Substitutions in a minibinder against FK506-binding protein 1

The target is FK506-binding protein 1 from leotiomyceta.

Target sequence: MGVEKTIITQGSGPSPQVGQKVTMEYTGWLQKEDGTKGDQFDTSVGRGDFVVNIGVGQVIKGWDEGVTQMKLGEKATLHISPDYGYGPRGFPGAIPPNSTLIFDVELKKIG

Starting binder sequence: QRPERPRADIYVYREGHFILRVYDEEGELLLEEEVEEPLESYEEAREYLRRIAEEYFGRAEEEFPIYVRFI

Co-folded model of the target and the binder:
Amino acid sequence: MGVEKTIITQGSGPSPQVGQKVTMEYTGWLQKEDGTKGDQFDTSVGRGDFVVNIGVGQVIKGWDEGVTQMKLGEKATLHISPDYGYGPRGFPGAIPPNSTLIFDVELKKIG
Amino acid sequence: QRPERPRADIYVYREGHFILRVYDEEGELLLEEEVEEPLESYEEAREYLRRIAEEYFGRAEEEFPIYVRFI
């Protein structure tokens, strides 16, 4: 499966509909061979929350599929396979080829 | 935690696809567009961002952050 979500903190609100604007806090790591968090490649903490229309191909597939299943206020961990991330090419200097990604995410706002 | 503003970000959201966003000091989105230039590495993406930030804010390298984002 391309993305697996594990709840850290339950939300109590609605889930975003496809195309809705969401406001997210996130941190991303490369997954190590043992399945744990490796090197951090990005974070929104201290850099401003991330705003995007979800479910419409404006983020990697793992986010489109994972975040639309979250509830407002939920914090979760997403494990994203390479084909739902940056694939066999990665992005030189930041994401190695065929990287599995781990994101901790918080759905802070819908709309 | 306090968000940083103003800023210029580039989002690497799929292989070969990049979106530029430029925000003002109040966090308001000034520009959003797909980047036409093929950016092949983190260093190229940062250099592109430095050019854009200078265009919008003058000497932006020392005055506000630029970020390459992976989401």

All structures and binding changes here are computed from models of the complex, not measured.

Round 1 introduces Y11W/F70L/I71V, and the result is expected to be a stronger binder than the starting design. The binder's W11 keeps the contact with target F50 and adds a hydrogen bond to the Q58 backbone. L70 still meets target F41, F91 and I95, giving up Y86 and A94. The C-terminal V71 sits where isoleucine did, among target Y26, F50, V59 and W63, with the same backbone hydrogen bonds to I60 and Y86. The new bond may help, but the substitutions cannot be credited separately. This design becomes the incumbent.

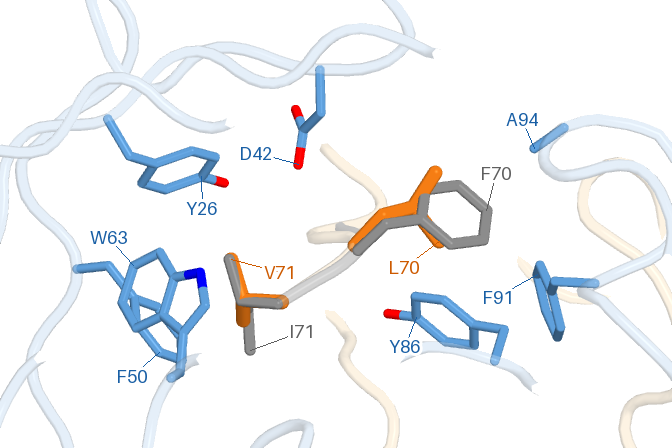
F70L and I71V with target Y26, F50, W63, Y86 and F91, showing old side chains in gray, new ones in orange and target residues in blue. In every panel, a dashed line is a polar contact in that particular model; only those that persist from model to model count as bonds in the text.

In round 2, S41T/A45H is expected to give a stronger binder. Threonine, like serine, lies against target P92. In the binder's first helix, H45 reaches target F91, which alanine did not reliably do, although binder F18 loses its contact there. A ring meeting that aromatic side chain is a plausible source of the gain. Both substitutions are kept.

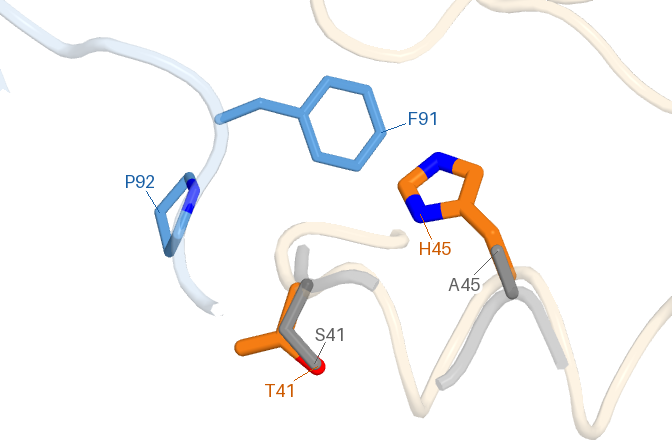
S41T and A45H beside target F91 and P92.

Round 3 tries V68K, which is expected to be a much weaker binder. The valine, in the binder's fourth strand, only grazed target D42. Lysine extends to target F91, while binder L70 loses target I95. A long, charged side chain may disturb this hydrophobic patch, or the strand may need its valine. The incumbent stays.

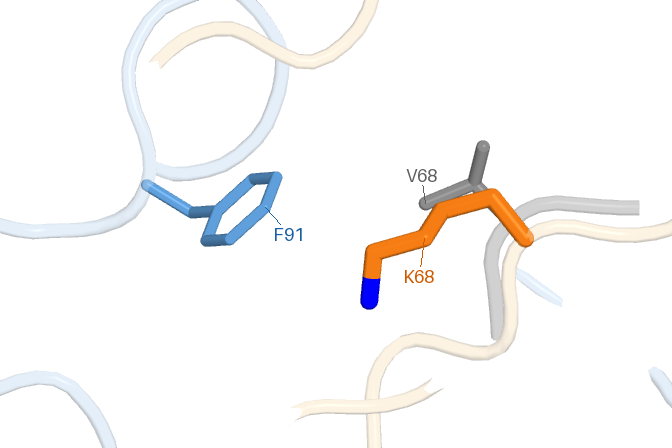
V68K beside target F91.

With I19Y/V68A, round 4 is expected to yield a much weaker binder, and the pair is dropped. In the binder's second strand, I19 rested against target Q58, which tyrosine scarcely reaches. A68 is as marginal to target D42 as valine was. Binder Y42 also loses target G93, and binder R69 its hydrogen bond to the R47 backbone. Both substitutions remove β-branched residues from strands, so poorer support for the binder's sheet is one possible cause.

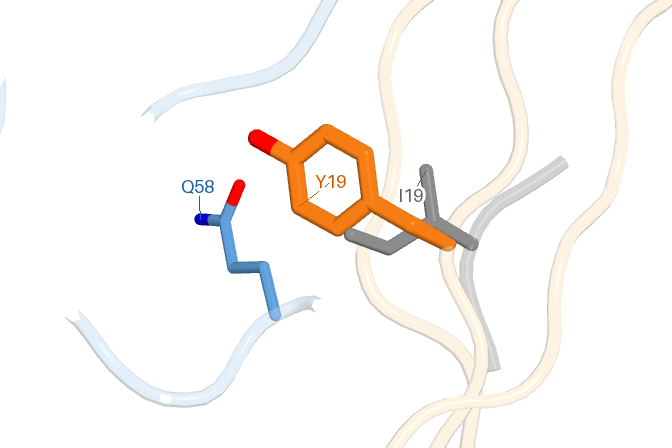
I19Y beside target Q58.

Round 5 brings L20V/L31H, in the binder's second and third strands, and a stronger binder is expected. Neither position touches the target consistently before or after, so the contacts do not explain the gain. The pair joins the incumbent.

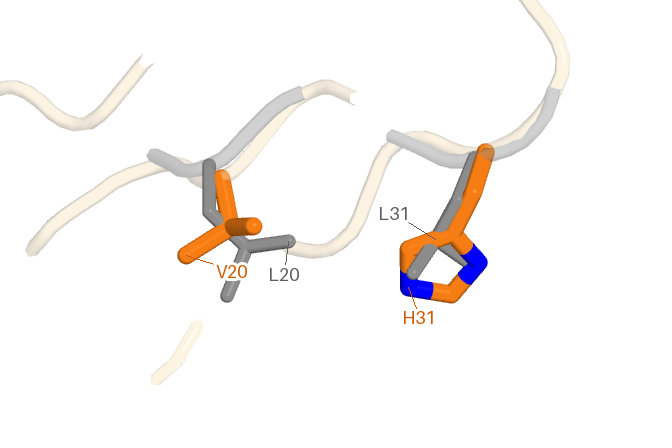
L20V and L31H, with no target residue near enough to draw.

The round 6 variant, I19L/T41Q/V71E, is expected to be a much weaker binder and is discarded. It cannot be placed reliably on the target, so its contacts are unknown. Previously I19 skimmed target Q58, T41 met P92, and V71 occupied the hydrophobic pocket. Burying a charged glutamate there would be costly, which makes V71E the leading suspect, though it is not tested alone.

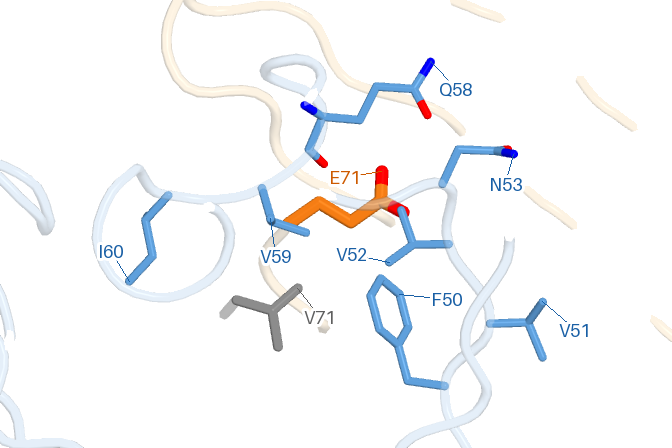
V71E laid onto the earlier design's pose, with target F50, V52, Q58, V59 and I60.

Round 7 tests E40Y/H45V, for which a weaker binder is expected. Binder position 40 stays at the fringe of target F91 and P92, so the tyrosine ring adds little. V45 still touches F91, while binder L70 trades target I95 for side-chain contact with D42. Valine may cover F91 less well than histidine and is less suited to a helix, but E40Y could also contribute. Neither is retained.

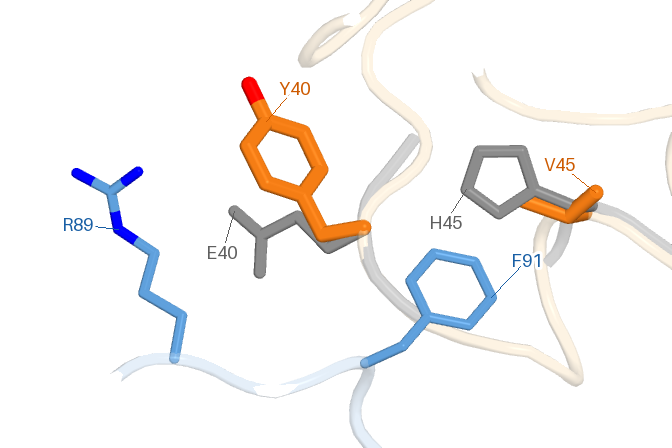
E40Y and H45V near target R89 and F91.

In round 8, W11M/Y13N, both in the binder's first strand, is expected to make a much weaker binder. Methionine touches target F50 and V52 but cannot donate tryptophan's hydrogen bond to Q58. N13 meets Q58, as tyrosine did. Binder R14 gains a salt bridge to target D64 while binder E15 loses one to R89. Losing the indole ring and placing asparagine in a strand could both hurt, and the incumbent stands.

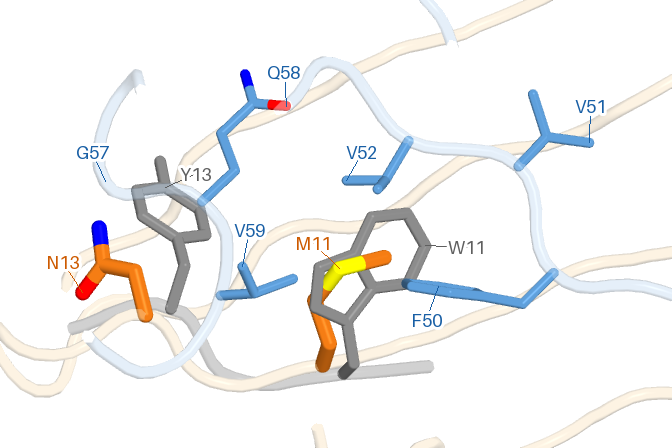
W11M and Y13N with target F50, V52, Q58 and V59.

Round 9 makes the single substitution Y13T, which is expected to be a stronger binder and is carried forward. Threonine preserves the contact with target Q58. Next door, binder R14 gains a backbone hydrogen bond with target G57 and contacts with I60 and K61, although E15 loses its salt bridge to target R89. A compact residue that favors strands may let the adjoining loop settle closer.

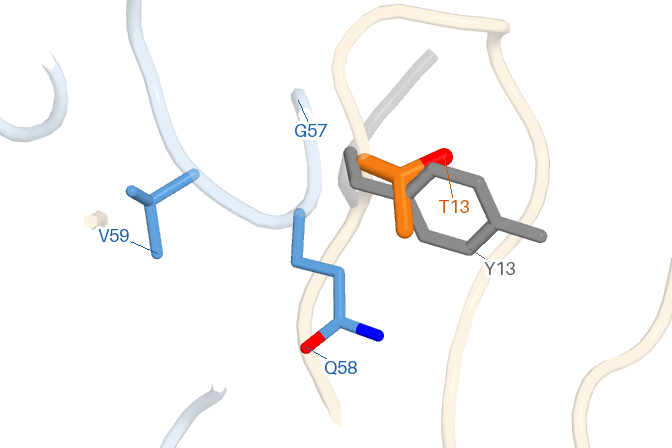
Y13T beside target G57, Q58 and V59.

W11Y/R69W, in round 10, is expected to be a much weaker binder, with no trustworthy placement on the target. It removes W11, which met target F50, V52 and Q58, and R69, which lay against F50 and hydrogen-bonded to the R47 and G48 backbones. The starting design docked with Y11, so suspicion falls more on R69W, whose rigid ring is unlikely to reproduce arginine's bonds. The incumbent is unchanged.

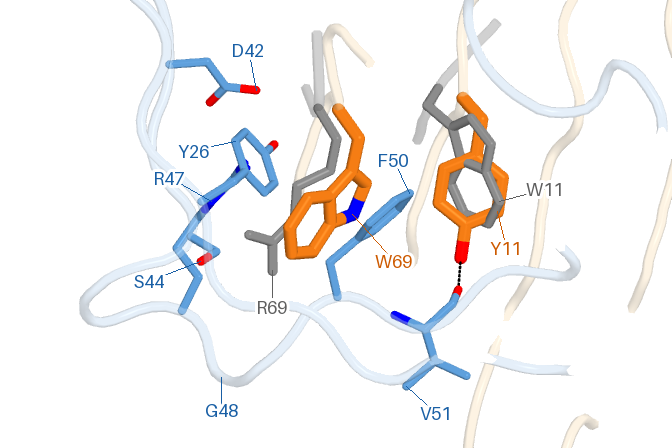
R69W and W11Y with target Y26, R47, G48, F50 and V51.

Round 11 introduces R7F/R14L, expected to bind about as well as the incumbent, which remains. Binder R7 touched target G48, whereas phenylalanine only brushes R47. L14 gives up target I60, K61 and the D64 salt bridge, but keeps the backbone hydrogen bond with G57. Unless the substitutions offset each other, neither arginine side chain seems to contribute much.

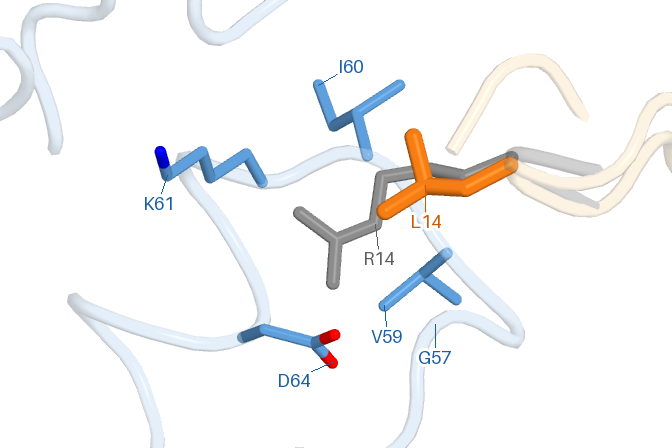
R14L with target G57, I60, K61 and D64.

Round 12 tries Y67E in the binder's fourth strand, and the variant is expected to be a weaker binder. Glutamate keeps tyrosine's contact with target R47 and adds a salt bridge, but binder R69 loses its bond to the R47 backbone and binder R14 loses target I60. A charge pair at the surface may be worth less than an aromatic ring against the arginine. Y67 stays.

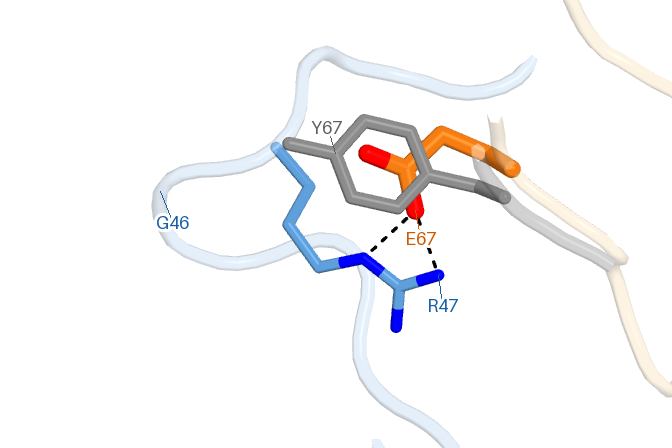
Y67E beside target G46 and R47.

For W11L/R21G in round 13, a much weaker binder is expected. Leucine retains target F50 but loses V52 and the hydrogen bond to Q58. Glycine removes the hydrogen bond from binder R21 to the target V51 backbone and may loosen the second strand. Both losses affect the same stretch of target, and their shares cannot be separated. The pair is set aside.

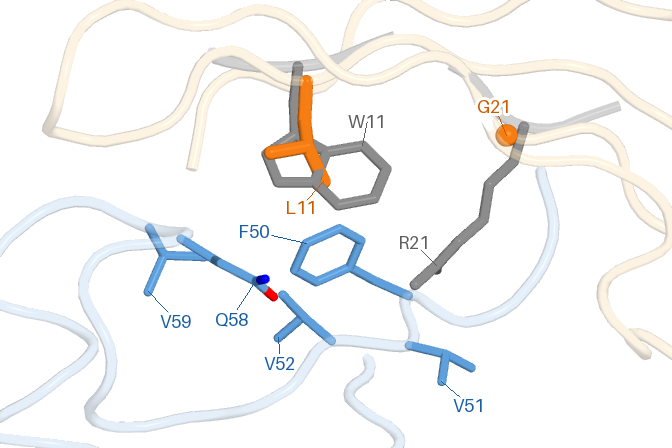
W11L and R21G with target F50, V51, V52 and Q58.

Round 14 combines R14N/P65G, which is expected to be a stronger binder and becomes the incumbent. N14 touches target G57 and keeps the backbone bond to it, while shedding I60, K61 and the D64 salt bridge. Binder I19 also loses target Q58, and position 65 stays out of regular contact. The contacts do not account for the gain, though removing proline from the fourth strand might ease its geometry.

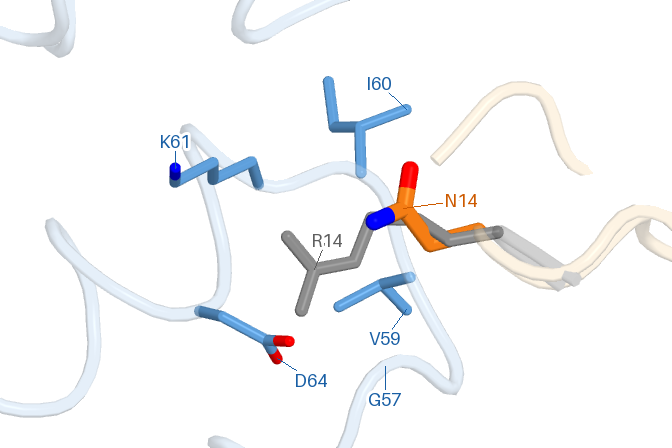
R14N with target G57, I60, K61 and D64.

In round 15, N14R/A53V is expected to leave binding essentially unchanged. Arginine recovers target I60, K61 and the D64 salt bridge and bonds to the V59 backbone, but its positive charge lies close to that of K61, which may cancel some benefit. Binder position 53, in the first helix, is away from the interface. The incumbent holds.

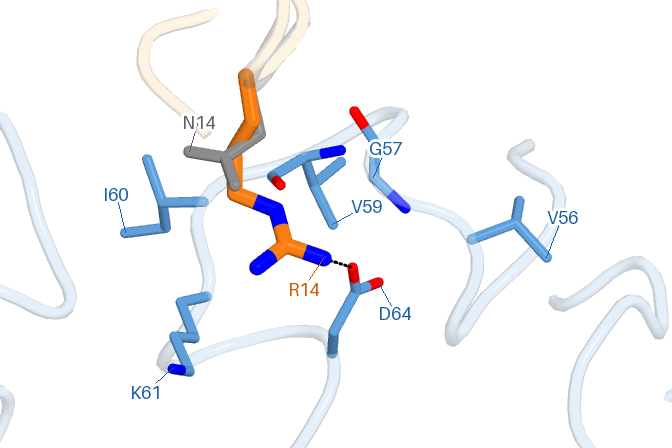
N14R with target G57, V59, K61 and D64.

Round 16 pairs N14R/A60R, and no real change in binding is expected. R14 again reaches target V59, I60, K61 and D64, while binder loop position 60 makes no lasting contact. Neither is adopted. Since arginine and asparagine appear interchangeable here, the round 14 gain may owe more to P65G, although that is never isolated.

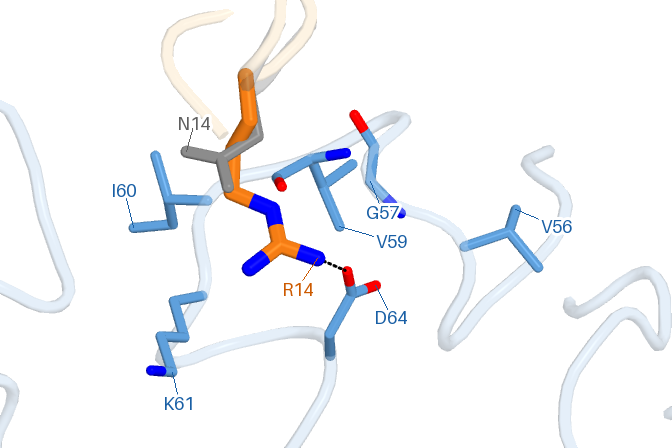
N14R with target V59, I60, K61 and D64.

Round 17 tests P3F, which is expected to be a comparable binder. Proline, near the binder's N-terminus, has no persistent contact in the incumbent, and phenylalanine merely skims target G48, probably burying too little surface to matter. P3 is retained.

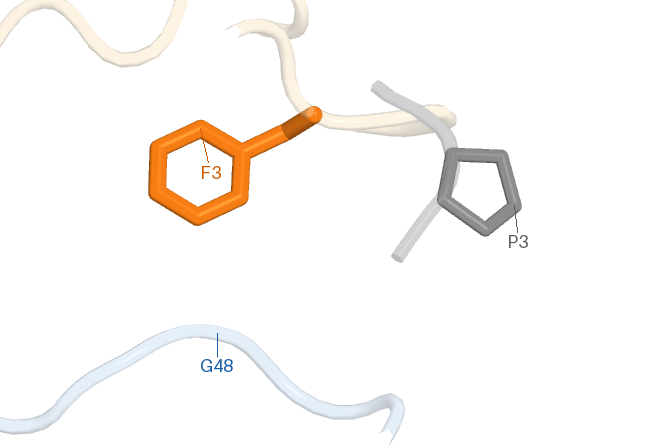
P3F beside target G48, with the old binder laid onto the new pose.

The best design overall is the one from round 14, carrying Y11W/Y13T/R14N/L20V/L31H/S41T/A45H/P65G/F70L/I71V. It has a confidently modelled interface and is expected to be a much stronger binder than the starting design.

Final binder sequence: QRPERPRADIWVTNEGHFIVRVYDEEGELLHEEEVEEPLETYEEHREYLRRIAEEYFGRAEEEFGIYVRLV

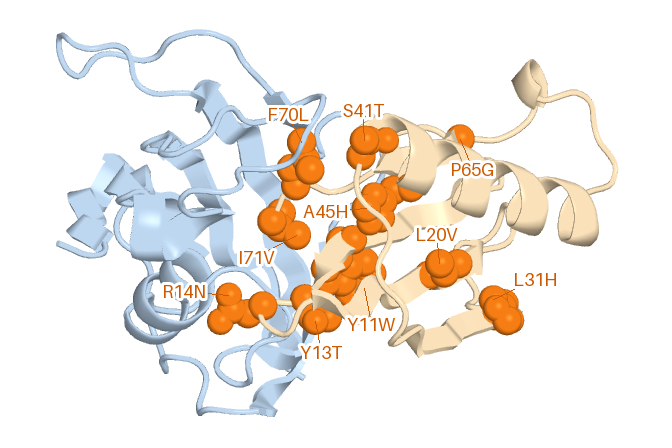
The whole final complex, with the target pale blue, the binder pale orange and side chains that differ from the start as orange spheres.

The predictions favor a binder that puts a compact hydrophobic residue, V71, into the target's pocket of Y26, F50, V59 and W63, with backbone hydrogen bonds to I60 and Y86. Beside it, binder L70 supplies a nonpolar side chain for target F41, F91 and I95, while binder T41, Y42 and H45 cover the target's F91–A94 loop, with rings against F91.

Around the pocket, the favored side chains combine close contact with hydrogen bonds to the target's backbone: binder W11 for F50, V52 and Q58, R21 for V51, and R69 for R47 and G48. Most of these preferences rest on combined substitutions. Single substitutions support threonine over tyrosine at binder position 13, tyrosine over glutamate at 67, and valine over lysine at 68. Position 14 keeps its backbone bond with target G57 across varied side chains.

The models argue against charge at 68 and probably at 71, and against replacing W11, R21 or R69. Added salt bridges and bulky groups at the rim bring no clear predicted benefit.